# An antibody Fv against the KH-like domain of Der

The target is the KH-like domain of the GTPase Der from Novosphingobium aromaticivorans: KRVPTAALNRWFDDALAANPPPAPGGRRIKLRYITQAKTRPPGFVLFGTRLDQLPESYRRYLINGIRRELGFDAVPIRLTLRSPK

The starting design is an antibody Fv, numbered sequentially along each chain: VH: QVQLVQSGGGVVQPRRSLRLSCAASGFTFSDSNMHWVRQAPGKGLEWVAVILRLFGNKYYADSVKGRFTVSRDNSKNTLYLQMNSLRAEDTSVYYCARFLTSGYSYRGRGYYLDTWGQGTLVTVSS VL: QPVLTQPPSASGSPGQRVTISCSGSSSNIGRNYVNWYQQLPGTAPKLLIYSNNKRPSGVPDRFSGSKSGTSASLAISGLQSEDEAVYYCAALDSSLPFSWVFGGGTKLTVL

Predicted complex (target, then binder):
């Protein structure tokens, strides 16, 4: 199963609206977009800057949302965080 | 031109039902989360309900939960609000509105109701 | 009962500057962006300010917004007679997904 990038990012916008990530001072975490890189098993890549500072609880929030809302309930999924250089 | 055109209001007795319609044009309706907001005469704005673009998830204000149902028909570009068990306190102008996010270089920059329908008056009185 | 607190009225003379305050809580303004809506008599609300301080196309730069902590402010400089309207602040509230909370509205009178 593959989720189109446009639909995945519409879901992503809604997930951020429902539960905004923390906005620490100084340099900010920037969440840019998400894509599905693999289907067997489903693998997703979140792009942004300073993603090493994203709380693990927020990462789990996104994983749980993908499972419940995008139809991956019974499937192991991987979410990789990637920051541009 | 983005437009939301509403219909379906009127005067109705308590405990009766009405269905409001909100017809959309000028944008891809199926890609938009849609909200209902109401305004009692001479009063402020009160959020009522939302229906999401993906999977049709719905959320309601406590004041209408169990009595109102939001729905959409993407083939007709139309948003609906079914109002059952109406009470005097439901008397309001009802607005439909489109939820929009900022299209900037990263997510989480802003959320707002950018386009509103013209409003539909619902009067609940004996 | 509005969740966000605004003064019920404000006034100013043409050319003057008026500010309208909006007070909320940690679950709304404290975590989420603030928007402002203008409602002219007999019309639907119109988006005036989004994301705390951004103006949509067509909104003059004499309208500005700011946010600090759990409070927000709308400023109108160079006040004009057509600015006479009711102004609402709004924010998403984190207690329920996609739920909006509004201020009670501020009726601006241009003297």
């Amino acid at each position: 199963k593959r989720v189109p990038t446009a639909a995945l990012n519409r879901w992503f916008d809604d997930a951020l609206a429902a539960n905004p990530p923390p906005a620490p001072g100084g340099r900010r975490i920037k969440l840019r977009y998400i894509t599905q890189a693999k289907t067997r098993p489903p693998g997703f890549v979140l792009f942004g800057t300073r993603l090493d500072q994203l709380p693990e609880s927020y990462r789990r929030y996104l994983i749980n949302g993908i499972r419940r809302e995008l139809g991956f309930d019974a499937v192991p999924i991987r979410l990789t965080l990637r920051s541009p250089k | 031109q983005v437009q939301l055109v509403q219909s379906g209001g009127g005067v109705v007795q308590p405990r009766r039902s009405l269905r409001l319609s909100c017809a959309a044009s000028g944008f891809t309706f199926s890609d938009s989360n849609m909200h209902w907001v109401r305004q009692a005469p001479g009063k402020g704005l009160e959020w009522v309900a939302v229906i999401l673009r993906l999977f049709g998830n719905k959320y309601y204000a406590d004041s209408v939960k169990g009595r109102f149902t939001v729905s959409r028909d993407n083939s007709k570009n139309t948003l609906y609000l079914q109002m059952n068990s109406l009470r005097a306190e439901d008397t309001s102008v009802y607005y439909c509105a489109r939820f929009l996010t900022s299209g900037y270089s990263y997510r989480g920059r802003g959320y707002y109701l950018d386009t509103w329908g013209q409003g539909t008056l619902v009067t609940v009185s004996s | 009962q509005p969740v966000l607190t605004q003064p019920p009225s404000a006034s100013g003379s043409p050319g003057q500057r008026v500010t309208i305050s909006c007070s909320g809580s940690s679950s709304n303004i404290g975590r989420n962006y603030v928007n402002w809506y203008q409602q002219l008599p007999g019309t639907a609300p119109k988006l005036l300010i989004y994301s705390n301080n951004k103006r949509p196309s067509g909104v003059p730069d004499r309208f500005s917004g700011s946010k600090s902590g759990t409070s927000a402010s709308l400023a109108i400089s160079g006040l004009q007679s057509e600015d006479e309207a009711v102004y609402y602040c709004a924010a998403l509230d984190s207690s329920l997904p996609f739920s909006w909370v509004f201020g009670g509205g501020t009726k601006l009178t241009v003297l």

The site centres on a target helix that presents charged R10, D13 and D14 beside nonpolar W11, F12, L16, A17 and A18. Around it lie the target's N19–P20 loop, its K30–R32 strand, and E69 and L70 of another helix. None of these designs has been made or assayed, so every structure and every effect on binding is a prediction.

## CDR-H3 and CDR-L1

The first step, heavy-chain Y106->W + light-chain R31->Q, is predicted to impair binding severely. In the starting design, the tyrosine rests against target K30 and R32, and the arginine hydrogen-bonds to the backbone of target P20. Tryptophan needs more room, while glutamine is shorter and uncharged. The variant has no reliable pose, and either edit could be responsible.

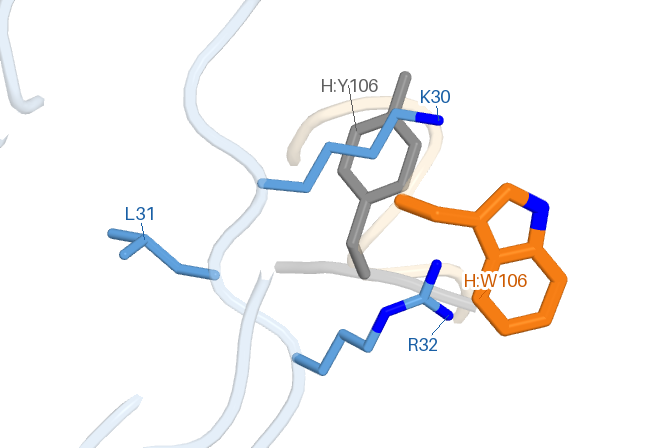
Heavy-chain Y106->W overlaid on the earlier pose near target K30, L31 and R32, with the old side chain gray, the new one orange and target residues blue. Here and below, any dashes link polar atoms that lie close in one sampled model; some don't hold up in repeat predictions, and the text doesn't count them.

With heavy-chain F99->M, the design is expected to be a much weaker binder than the start. The phenylalanine only grazes target A17, yet without it the complex cannot be modelled with confidence. So small a contact does not explain the loss; the ring may support the base of CDR-H3 in a way that flexible methionine cannot.

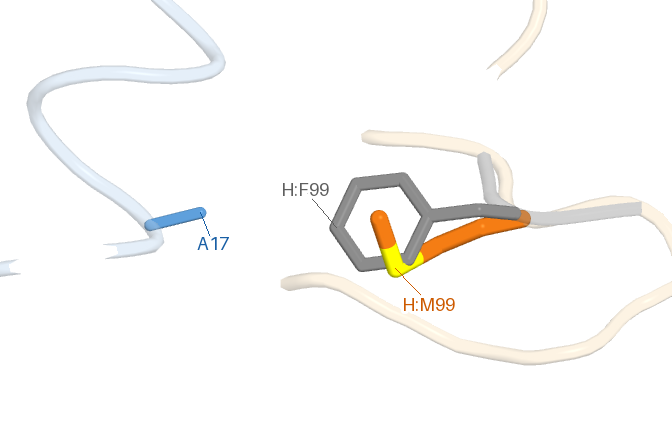
Heavy-chain F99->M overlaid on the earlier pose beside target A17.

Light-chain N32->Y is predicted to improve binding. Asparagine hardly reaches target P20, whereas tyrosine packs against it and hydrogen-bonds to the backbone of target A17. Aromatic rings pair well with proline, and the end of a helix offers free carbonyls to a hydroxyl. These gains apparently outweigh losses at the target strand, where heavy-chain Y106 leaves K30 and R32 and heavy-chain R107 loses its backbone bond to L31. This variant becomes the best design so far.

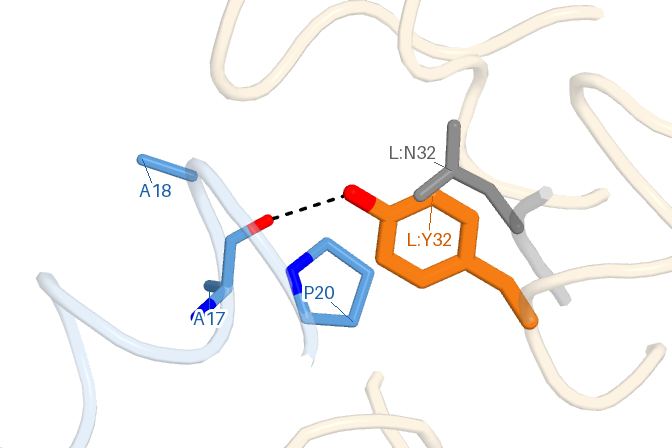
Light-chain N32->Y with target A17, A18 and P20.

Adding heavy-chain S105->R gives what is expected to be a weaker binder, and the edit is dropped. The serine has no lasting contact. The arginine forms a salt bridge with target D13, bonds to the backbone of target N9 and R32, and packs against target F12, L16 and R32. However, the pose shifts: heavy-chain R107 loses target F12 and D13, while heavy-chain R109 also pairs with D13 and heavy-chain Y106 regains target K30. The new arginine may largely displace an existing partner while crowding positive charge into the loop.

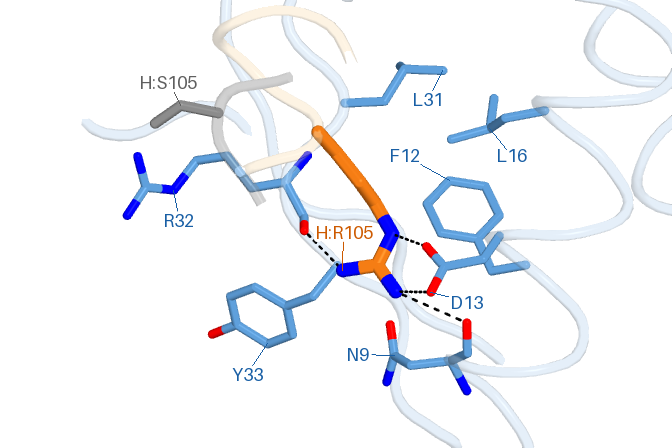
Heavy-chain S105->R with target N9, F12, D13, L16 and R32.

## CDR-L3 and CDR-H2 along the target helix

Light-chain F98->Y is predicted to impair binding greatly relative to the best design so far. The phenylalanine lies against target D14 and A17, and the tyrosine variant finds no dependable pose. Only a hydroxyl is added, which suggests a snug site with little room for a buried polar group.

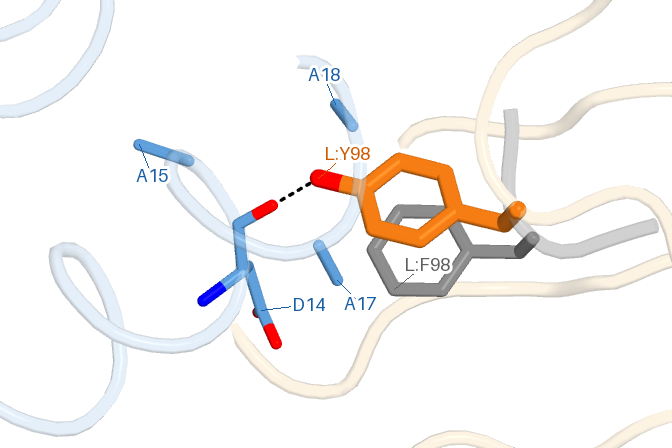
Light-chain F98->Y with target D14, A15, A17 and A18.

A much weaker binder is also expected from light-chain L92->Y. The leucine now just brushes target A17, and with tyrosine the placement of the Fv becomes uncertain. The contacts give no clear reason, though a larger ring might crowd the neighbouring binder residues.

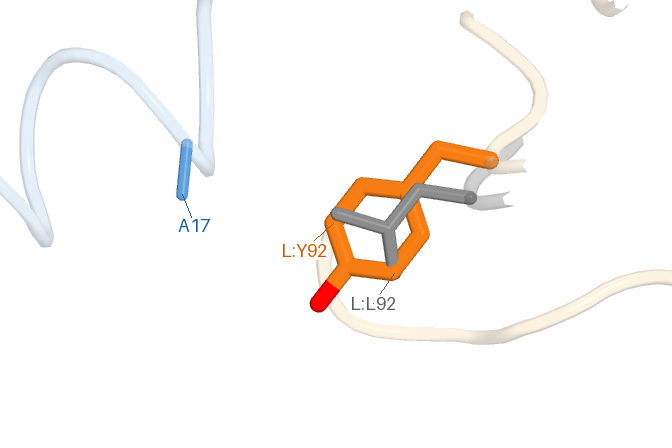
Light-chain L92->Y overlaid on the earlier pose beside target A17.

The next step, heavy-chain R53->Y, is predicted to impair binding sharply. In the best design so far, this arginine packs against target R10, hydrogen-bonds to its backbone and forms salt bridges with target D13 and D14. Tyrosine can pack and donate a hydrogen bond, but brings no positive charge to the two carboxylates. No convincing pose emerges.

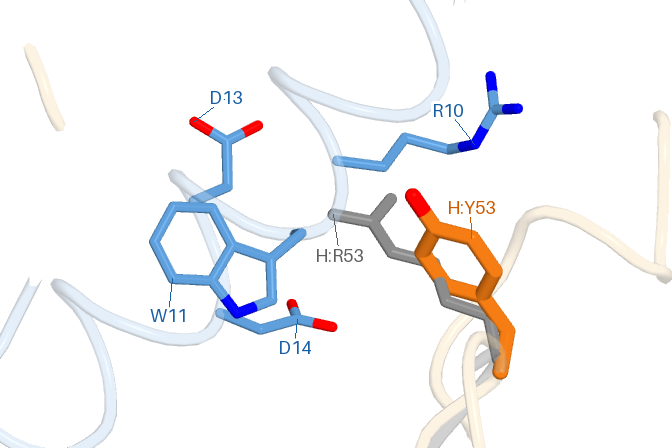
Heavy-chain R53->Y overlaid on the earlier pose near target R10, W11, D13 and D14.

The heavy-chain R53->I variant is likewise expected to be a far weaker binder. Short, branched isoleucine can replace neither the salt bridges nor the side-chain hydrogen bond, and the model fails to settle on a pose. Nonpolar packing alone seems insufficient here.

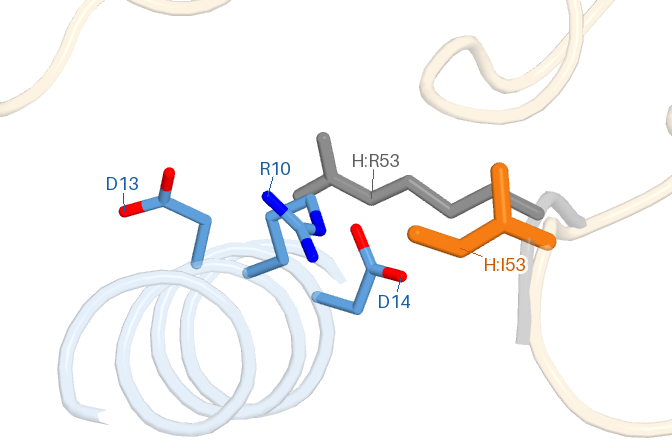
Heavy-chain R53->I overlaid on the earlier pose near target R10, D13 and D14.

Together, heavy-chain R107->S + light-chain F98->V are predicted to impair binding heavily. The arginine packs against target N9, F12, D13 and L16, pairs with D13, and hydrogen-bonds to target N9 and the backbone of target R32. Serine is too short to span these partners, and valine offers less surface to target D14 and A17. No trustworthy pose remains, and this step cannot separate the two effects.

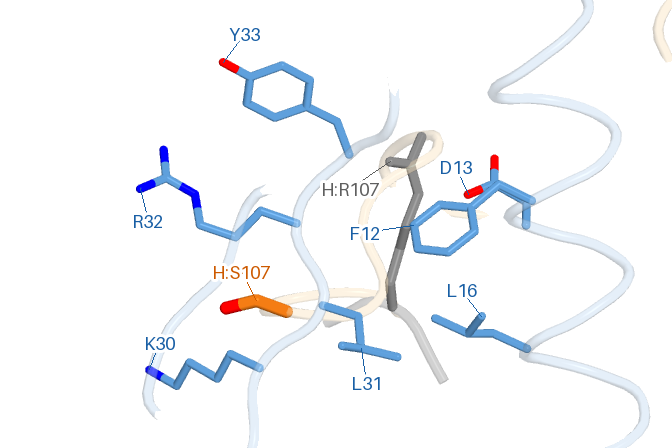
Heavy-chain R107->S overlaid on the earlier pose near target F12, D13, L16 and R32.

On its own, light-chain F98->V yields a design expected to be a much weaker binder, again without a reliable pose. This edit suffices for a large loss, so the cost of heavy-chain R107->S stays unknown. With both valine and tyrosine disfavoured, the surface at target D14 and A17 seems to need a broad, wholly nonpolar ring.

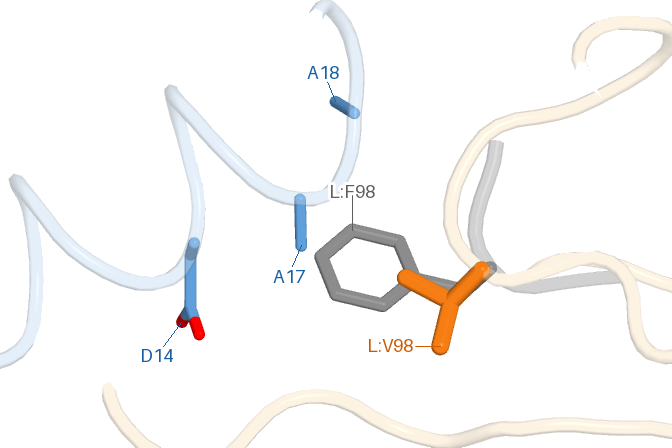
Light-chain F98->V overlaid on the earlier pose near target D14, A17 and A18.

Heavy-chain R53->E is predicted to impair binding drastically. Glutamate would put negative charge where arginine pairs with target D13 and D14, and the variant has no well-defined pose. Aromatic, aliphatic and acidic replacements all fare badly, pointing to a shared cause: the loss of a long, positively charged hydrogen-bond donor.

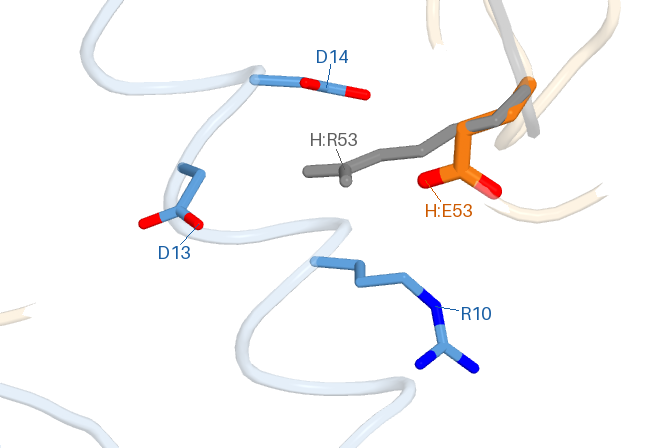
Heavy-chain R53->E overlaid on the earlier pose near target R10, D13 and D14.

## The rim of the site

Heavy-chain Y104->F is predicted to leave binding essentially unchanged. Tyrosine skims target L31 and R32; phenylalanine packs against R32, and light-chain F98 picks up target A18. The hydroxyl appears dispensable, but removing it brings no clear benefit, so the tyrosine stays.

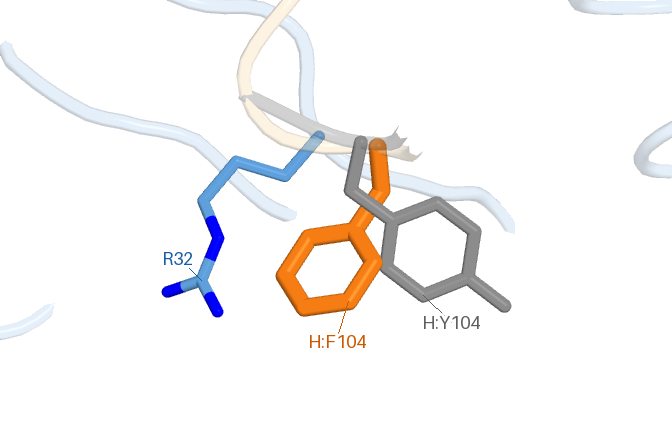
Heavy-chain Y104->F beside target R32.

With light-chain P97->F, a far weaker binder is expected. The proline sits against target A18, and the phenylalanine variant cannot be placed with confidence. Proline restricts the backbone and takes little space, so the edit may loosen CDR-L3, overfill the contact, or both.

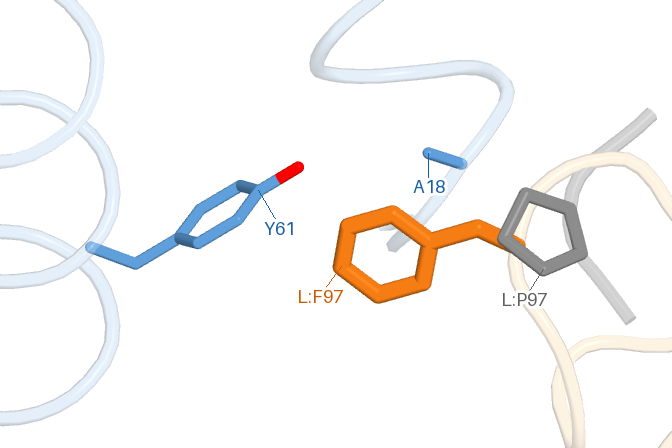
Light-chain P97->F overlaid on the earlier pose near target A18 and Y61.

Heavy-chain Y112->Q is predicted to improve binding and is carried forward. Neither side chain touches the target consistently, but the pose shifts. Heavy-chain R109 gains a salt bridge with target D13 and packs against target F12 and L16, while heavy-chain R107 gives up F12 and D13. The effect is presumably indirect, through the shape of CDR-H3. The handover alone may not explain it, since a similar exchange accompanies heavy-chain S105->R.

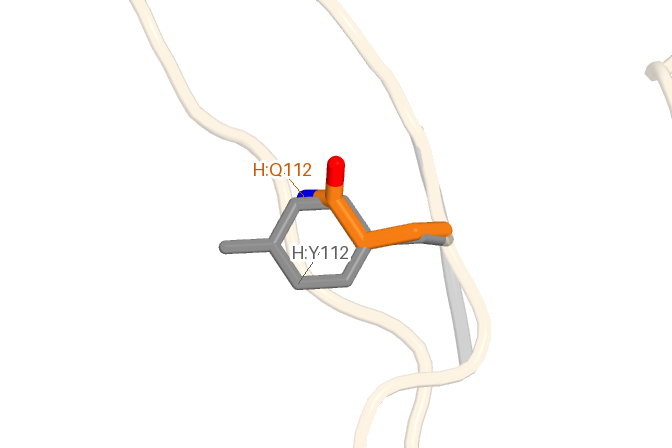
Heavy-chain Y112->Q, with no target residue close enough to be drawn.

Adding light-chain Y33->S + L96->I gives a design expected to be a stronger binder than the best design so far, and both edits are kept. The tyrosine only grazes target R28, and neither the serine nor either residue at position 96 holds a steady contact. Heavy-chain D31 loses its salt bridge with target R10, and heavy-chain R109 leaves target F12. The contacts do not account for the gain, and neither edit can be credited alone.

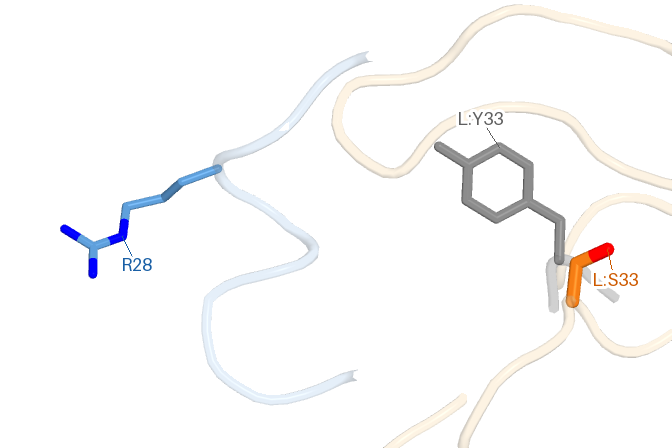
Light-chain Y33->S near target R28.

## The interface as a whole

The best design overall carries heavy-chain Y112->Q and light-chain N32->Y + Y33->S + L96->I: VH: QVQLVQSGGGVVQPRRSLRLSCAASGFTFSDSNMHWVRQAPGKGLEWVAVILRLFGNKYYADSVKGRFTVSRDNSKNTLYLQMNSLRAEDTSVYYCARFLTSGYSYRGRGYQLDTWGQGTLVTVSS VL: QPVLTQPPSASGSPGQRVTISCSGSSSNIGRYSVNWYQQLPGTAPKLLIYSNNKRPSGVPDRFSGSKSGTSASLAISGLQSEDEAVYYCAALDSSIPFSWVFGGGTKLTVL

It is expected to be a much stronger binder than the start, and its interface is modelled with confidence.

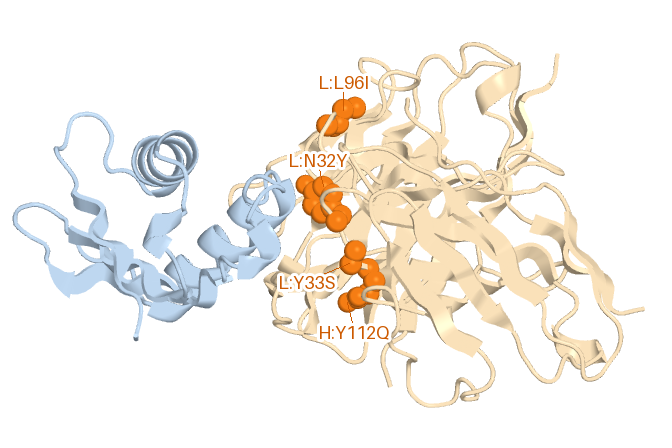
The whole final complex, with the target pale blue, the binder pale orange and side chains that differ from the start as orange spheres.

The predictions favour arginines facing the target helix's acidic pair. Heavy-chain R53 pairs with target D14 and bonds to the backbone of target R10, with heavy-chain N33 also bonding to D14. Heavy-chain R109 pairs with target D13, packs against L16 and reaches the backbone of target L31 and R32.

Nonpolar and aromatic side chains cover the neighbouring surface: light-chain F98 on target D14, A17 and A18, heavy-chain Y111 on target A17, heavy-chain L54 on target R10 and W11, and heavy-chain F55 on target E69. At the helix end, the models favour tyrosine at light-chain 32, resting on target P20 and bonding to the backbone of target A17. Beside it, light-chain R31 bonds to target N19 and P20.

The predictions argue against removing the positive charge at heavy-chain 53, shrinking or hydroxylating light-chain F98, placing bulky rings at light-chain 92 or 97, exchanging heavy-chain F99 for methionine, or adding an arginine at heavy-chain 105. Positions that scarcely touch the target still deserve attention, since edits there can move predicted binding in either direction.